Fitting a minibinder to a MarR family regulator

This site on a MarR family transcriptional regulator from Bacillota posed a mixed chemical problem: a binder had to cover hydrophobic helical surfaces while accommodating the charged and polar groups beside them.

Target sequence: MMNKYLAISKISKIRNEVIDYIECELRKRGIEGLVVSHGNILDILYENHRKLTMKEISEGIGRSKSTVTQLVDRLLKAGYVTKESNLEDKRYSYIVLTEKGLSIKTDFKEISQNVMKEFFKDFNEEEIEILLSLLDRVIYNFTR

Starting minibinder, 64 residues: MTIDEFLDRGGDNGRYAKVMLERARRRLEKNPGDPAAQGQYLLMLLTVLVEALNSEEFREEFFQ

Backbone model:
Amino acid sequence: MMNKYLAISKISKIRNEVIDYIECELRKRGIEGLVVSHGNILDILYENHRKLTMKEISEGIGRSKSTVTQLVDRLLKAGYVTKESNLEDKRYSYIVLTEKGLSIKTDFKEISQNVMKEFFKDFNEEEIEILLSLLDRVIYNFTR
Amino acid sequence: MTIDEFLDRGGDNGRYAKVMLERARRRLEKNPGDPAAQGQYLLMLLTVLVEALNSEEFREEFFQ
Repeated sequence: MMNKYLAISKISKIRNEVIDYIECELRKRGIEGLVVSHGNILDILYENHRKLTMKEISEGIGRSKSTVTQLVDRLLKAGYVTKESNLEDKRYSYIVLTEKGLSIKTDFKEISQNVMKEFFKDFNEEEIEILLSLLDRVIYNFTR
Repeated sequence: MTIDEFLDRGGDNGRYAKVMLERARRRLEKNPGDPAAQGQYLLMLLTVLVEALNSEEFREEFFQ
């Protein structure tokens, strides 16, 4: 019988390796000091007219306001976003993509493509279908 | 217990994983052949699985 602790250890290892790969790819492109959650903030800004409040970011990525504050501070210091005053309601500032923040959208898309290539390197179509089927079964076990 | 229930008990990391997987799923449904959407979904799926598998309740139920 396969040791199910091995399967769970492998899933955790795979996730860590994918994250390390993404962060290494970011560094190669000169995008240093960012983690995946910074990319998530940038991604929802790309989808939402490049402008969101802190509350909207917190809700959009499912992170607490304190966590979002830390992530946004890093993006501000690195020049990927800036704060813009809300002239109609001074209690809220907008977090807005800068030109530098817009310029790296392509880098994130390319990194995602490279992740897919590396993940399935040397797999044929049948092997990919089997893997996806088995992962679906795992997900189903947790939803039923 | 469902994955959603495991994730709801994971605090900030659990909420993040749940929200981002659903967002990635919707993006992939709209763009099923797009490698960028596929990659984002893959990463968020792995993140959800790790958070669910590392939850204290899952560990107590399935490992000890």

All structures and binding effects described here were predicted by computation, and none is an experimental finding. Each variant was built on the best design so far, the template. Mutations always refer to the binder.

Leu49Ile+Phe63Met left the predicted stability of the complex about unchanged. In helix 3, Ile49 kept target Ile11 and added Ile139, while Met63, in the tail, gave up the ring's packing against target Tyr5 and Ile8. Gain and loss may have cancelled, and the template stayed.

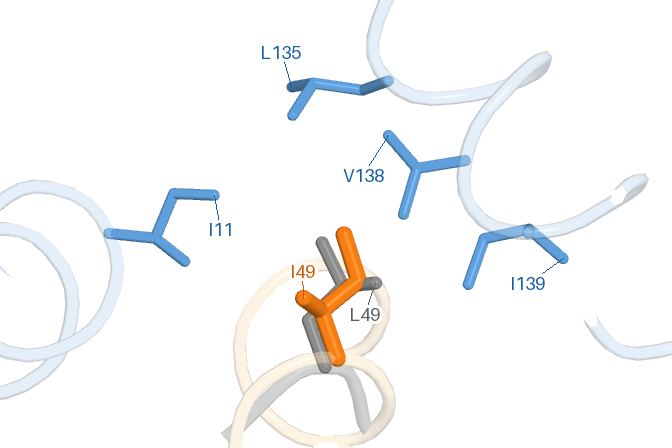
Leu49Ile beside target Ile11 and Ile139, with the old side chain gray, the new one orange and target residues blue. In every panel, a dashed line is a polar contact in that particular model; the text goes by what most predictions agree on, which may be fewer bonds.

With Ala36Val+Glu51Val, predicted binding improved, and this became the template. Both lie in helix 3. Val36 met target Lys109 as alanine had, and position 51 had no steady partner before or after, so the contacts do not explain the gain.

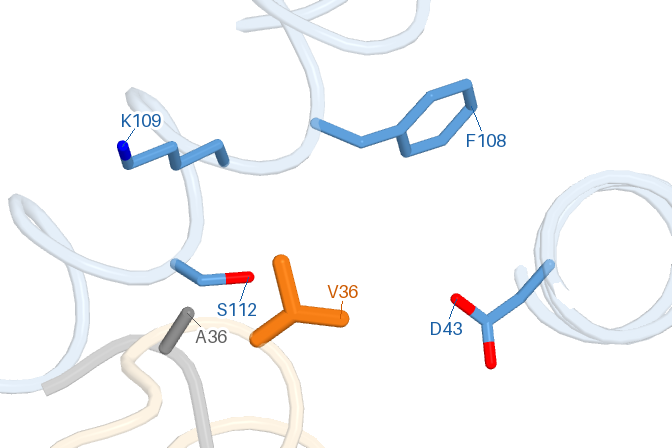
Ala36Val near target Phe108, Lys109 and Ser112.

Grafting Val50Ile+Asn54Tyr onto the template loosened its predicted grip. Ile50 added target Ile11 to its contact with Arg15, and Tyr54, replacing an unengaged asparagine, lay against target Ile8 and hydrogen-bonded to its backbone. These added contacts leave the loss unexplained.

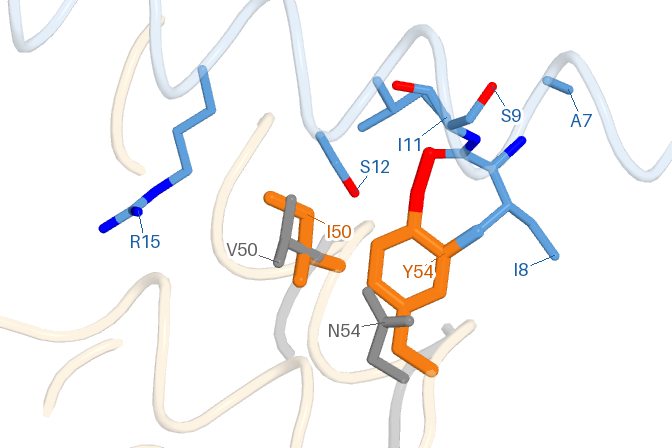
Val50Ile+Asn54Tyr beside target Ile8, Ile11 and Arg15.

Met20Ile+Leu42Phe+Leu49Ile+Phe63Val severely destabilized the modelled complex. In the template, Met20 had covered target Asn40 and Ile61, Leu42 target Met116 and Phe119, Leu49 target Ile11 and Val138, and Phe63 target Tyr5 and Ile8. The variant could not be placed reliably, perhaps because so much packing was reshaped at once.

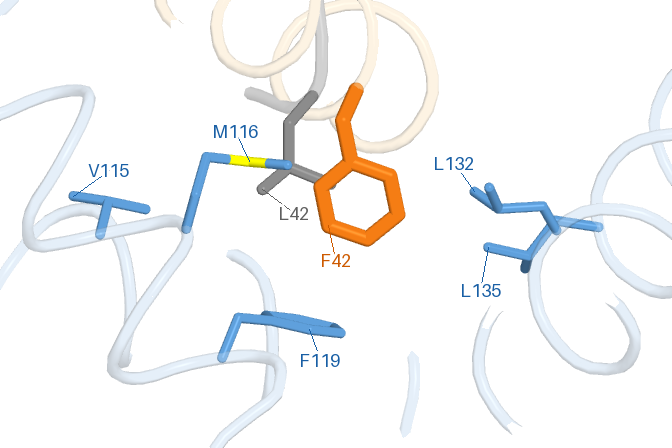
Leu42Phe among target Val115, Met116 and Phe119.

With Gly39Ala+Leu53Met, computed binding improved, and both were carried forward. Gly39 had only grazed target Met116, whereas alanine settled against target Ser112 and Val115. Met53 kept leucine's partners, target Ile8 and Ile11. A methyl group could fill a gap and steady helix 3, though Ala39 was never tested alone.

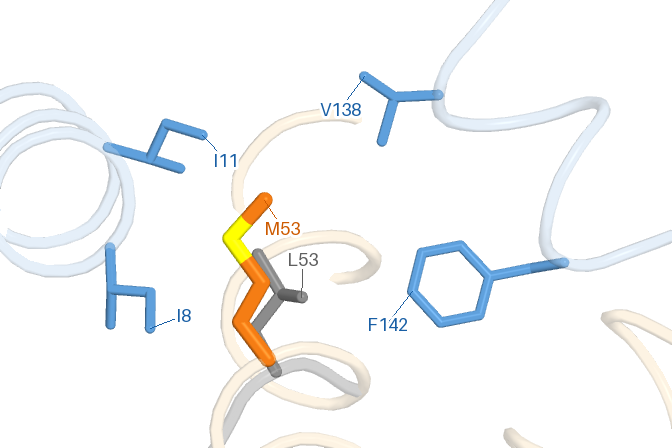
Leu53Met beside target Ile8 and Ile11.

Adding Arg15Ser+Arg27Phe+Gln40Glu+Leu43Asn greatly loosened the predicted grip, leaving no trustworthy pose. Binder Arg15 had rested on target Gly62, and Arg27 had formed salt bridges with target Asp43 and Glu47. Gln40 had hydrogen-bonded to that same aspartate, which a glutamate could repel, and Leu43 had covered target Ile19 and Val36, poor company for asparagine. Any of these might have contributed.

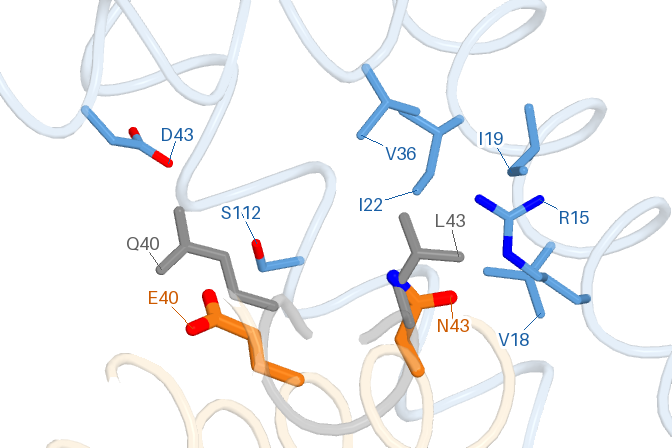
Leu43Asn+Gln40Glu near target Ile19, Val36 and Asp43.

Asp12Glu+Glu61Arg left the modelled complex about as stable as before and was not kept. In helix 2, Glu12 exchanged a salt bridge to target Arg63 and a bond to the Ser64 backbone for a hydrogen bond to target Thr67. Binder Asn13 also let go of target Arg63. In helix 4, Arg61 newly bonded to the backbone of target Asn141, possibly compensating.

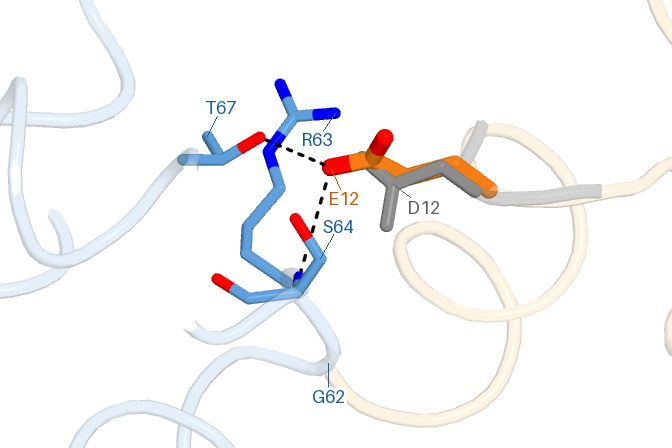
Asp12Glu beside target Arg63, Ser64 and Thr67.

With Met1Ile+Phe63Val, predicted binding held steady, and the template stayed. Position 1 only brushed the target's C-terminal end with either side chain, and position 63 had no lasting contact in either model, so little seemed to be at stake.

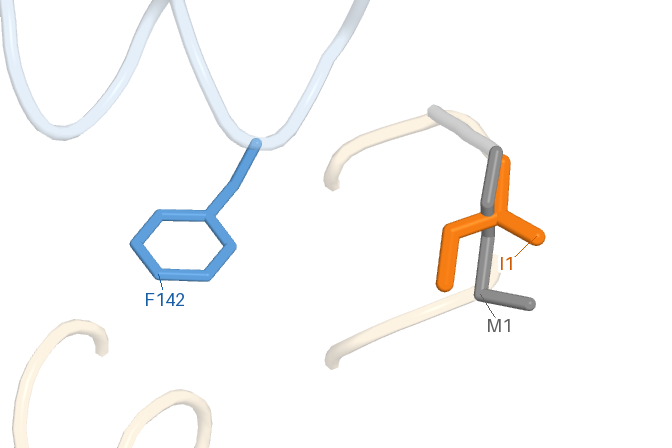
Met1Ile near target Phe142.

Grafting on Ile3Leu+Asp12Glu+Ala52Ile+Glu61Arg tightened the predicted grip and gave a new template. Leu3, in helix 1, and Ile52, in helix 3, both reached target Ile139 while retaining target Thr143 and Phe142, respectively. Glu12 lost the salt bridge but bonded to target Ser64 and Thr67, and Arg61 engaged target Asn141 and Phe142. Since those two mutations had been neutral as a pair, the gain probably required at least one of the hydrophobic changes.

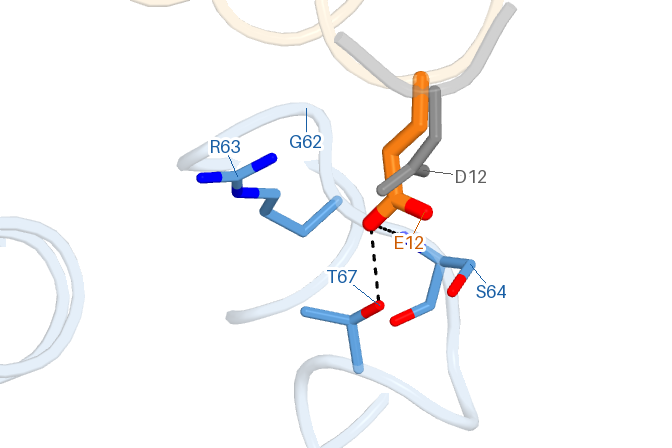
Asp12Glu with target Gly62, Arg63, Ser64 and Thr67.

Asn13Asp+Gln40Thr+Ile52Leu+Phe58Trp made little difference to the predicted stability of the complex and was set aside. Asp13 turned a hydrogen bond with target Arg63 into a salt bridge, but Thr40 lost target Asp43 and Leu52 lost target Ile139, perhaps an even trade. Trp58 spanned target Ile8 and Phe142 as phenylalanine had.

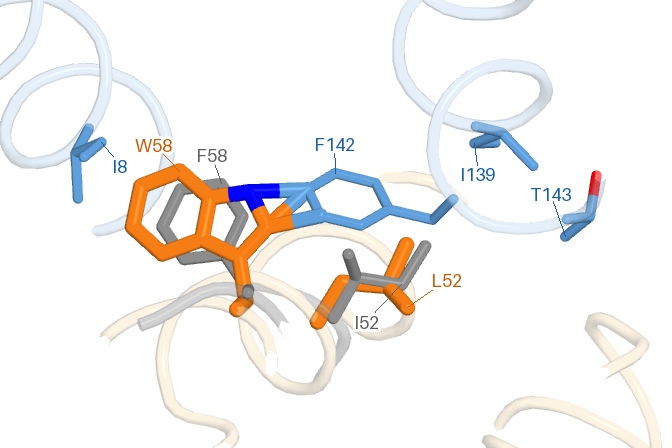
Phe58Trp+Ile52Leu beside target Ile8, Ile139 and Phe142.

With Gln40Lys+Leu46Gln, predicted binding weakened sharply. Lys40 moved its hydrogen bond from target Asp43 to Asn40. Gln46 bonded to the backbone of target Arg15 but lost leucine's contact with target Ile14. Burying a polar amide in a hydrophobic seam is a likely cost, although the lysine may share the blame.

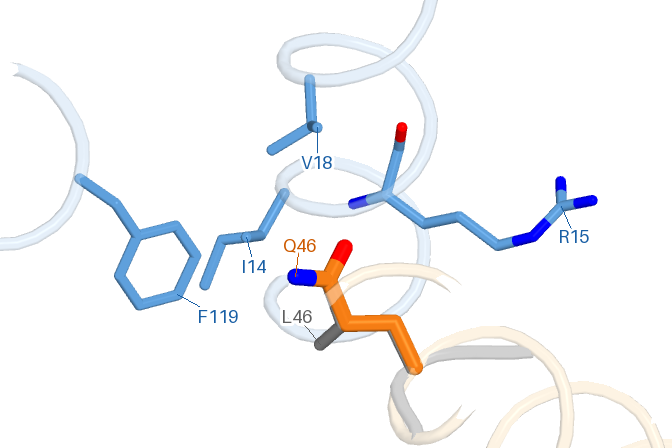
Leu46Gln among target Ile14, Arg15, Val18 and Phe119.

Introducing Val19Glu+Leu42Phe+Leu45Met+Val50Leu loosened the modelled grip. Glu19 set a charge against target Ile61 and Gly62, where valine had lain. Phe42 traded target Met116 for Val18 and Phe120, Met45 shifted from target Ile139 to Leu132 and Leu135, and Leu50 added target Ile11. Extra bulk at binder positions 42 and 50 had again accompanied a loss, suggesting limited room.

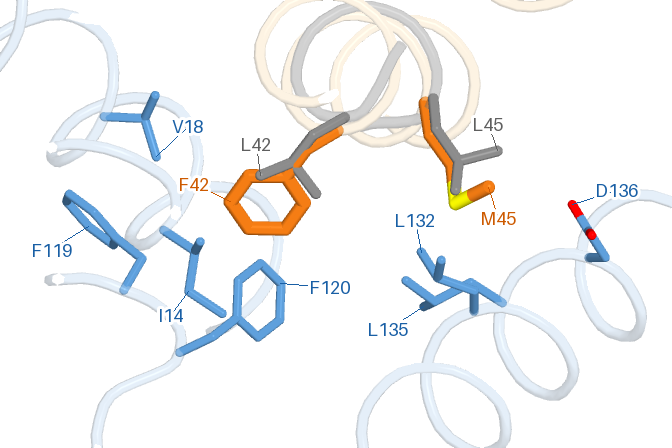
Leu42Phe+Leu45Met among target Val18, Phe119, Phe120, Leu132 and Leu135.

Glu12Trp+Ala39Met+Arg61Gly+Phe63Leu destabilized the predicted complex. Trp12 lay along the target's Gly62 to Ser64 loop without glutamate's hydrogen bonds, and Met39 found no partners beyond alanine's. Gly61 released target Asn141 and Phe142, and Leu63 released target Tyr5 and Ile8. Together, the lost interactions plausibly explain the decline.

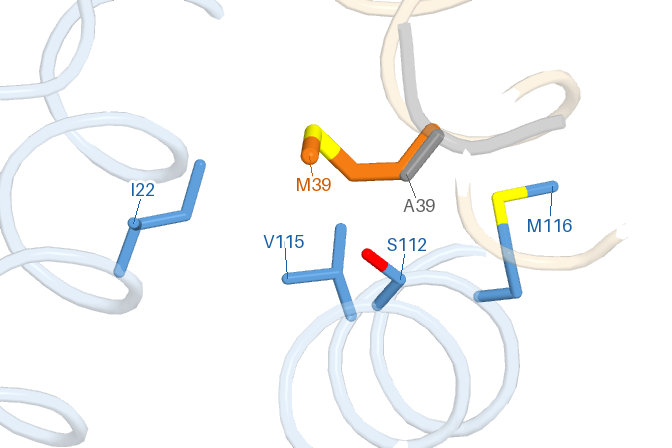
Ala39Met beside target Ser112, Val115 and Met116.

With Phe6Tyr+Gln40Phe+Leu43Phe+Phe62Tyr, computed binding weakened. Tyr6 stayed on target Phe142, but Tyr62 left it, and Phe40 forfeited the hydrogen bond to target Asp43. Phe43 exchanged target Val18 for Arg15. Binder Ala39 and Leu42 also lost target Val115 and Met116, respectively, as though the new rings had nudged helix 3 aside.

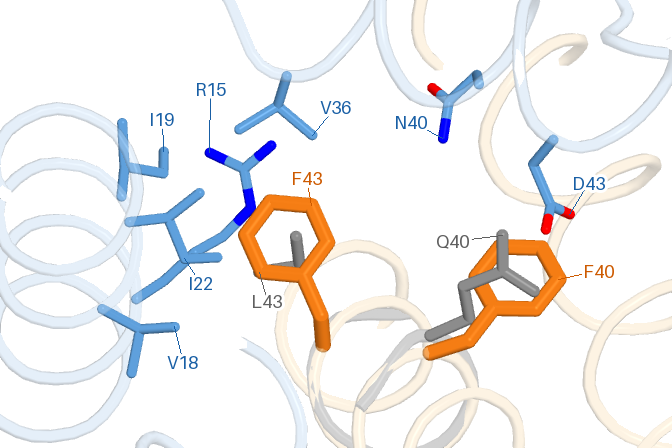
Leu43Phe+Gln40Phe near target Arg15, Ile19, Val36 and Asp43.

Grafting on Met1Arg+Phe6Asp left the predicted grip much the same, and the template stayed. Position 1 lost a backbone hydrogen bond to target Arg144, position 6 lost target Phe142, and binder Leu3 slipped off target Ile139. These N-terminal contacts apparently contributed little.

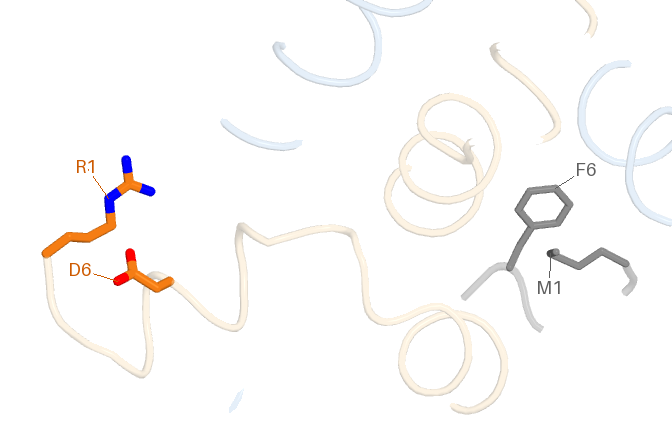
Met1Arg+Phe6Asp, with the old binder superimposed on the new pose and no target residue near enough to draw.

Asp8Met+Gly10Gln+Asn13Asp+Leu21Tyr stabilized the modelled complex and was kept. Positions 8 and 10 remained without steady target partners, Asp13 only skimmed target Arg63 where asparagine had hydrogen-bonded, and Tyr21 just reached target Ile139. Binder Ala39 gained target Met116. The direct contacts explain little, so the benefit may have come through the binder's own fold.

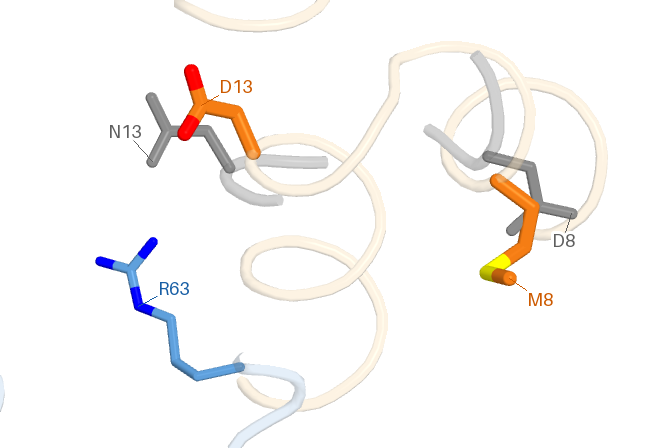
Asn13Asp+Asp8Met with target Arg63.

That variant was the best overall, with predicted binding far better than at the start. It carried Ile3Leu+Asp8Met+Gly10Gln+Asp12Glu+Asn13Asp+Leu21Tyr+Ala36Val+Gly39Ala+Glu51Val+Ala52Ile+Leu53Met+Glu61Arg.

Final sequence: MTLDEFLMRQGEDGRYAKVMYERARRRLEKNPGDPVAQAQYLLMLLTVLVVIMNSEEFRERFFQ

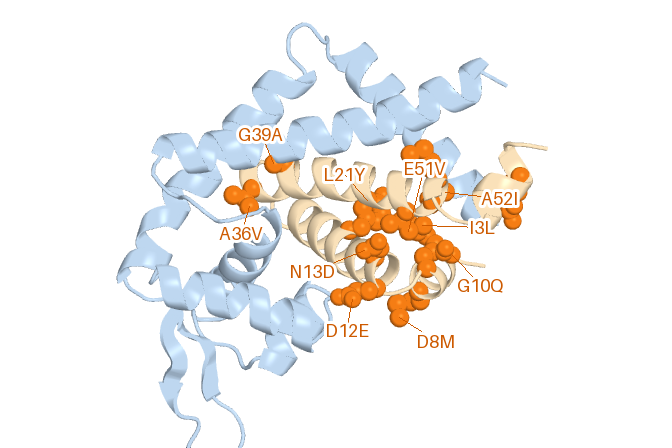
The whole final complex, with the target pale blue, the binder pale orange and side chains that differ from the start as orange spheres.

For this target, the predictions favor a largely aliphatic face on binder helix 3: a small Ala39 against target Ser112, Val115 and Met116, leucines at 42, 43, 45, 46 and 49, a compact Val50, and hydrophobic residues at 52 and 53. Aromatic rings at binder positions 58 and 62 cover target Phe142. Helix 2 supplies much of the polar recognition, with an acid at 12 beside target Ser64, Tyr16 bonded to target Asn40, and Arg23 and Arg27 facing the acidic patch of target Asp43 and Glu47, while its Val19 and Met20 cover target Ile61.

The predictions disfavor polar residues at binder positions 43 and 46, a charge at 19, removal of Arg27, and more bulk at 39, 42, 43 or 50. Because mutations always came in groups, each of these warnings is an inference. The binder's N-terminus tolerated change, and extra contacts alone did not reliably improve predicted binding.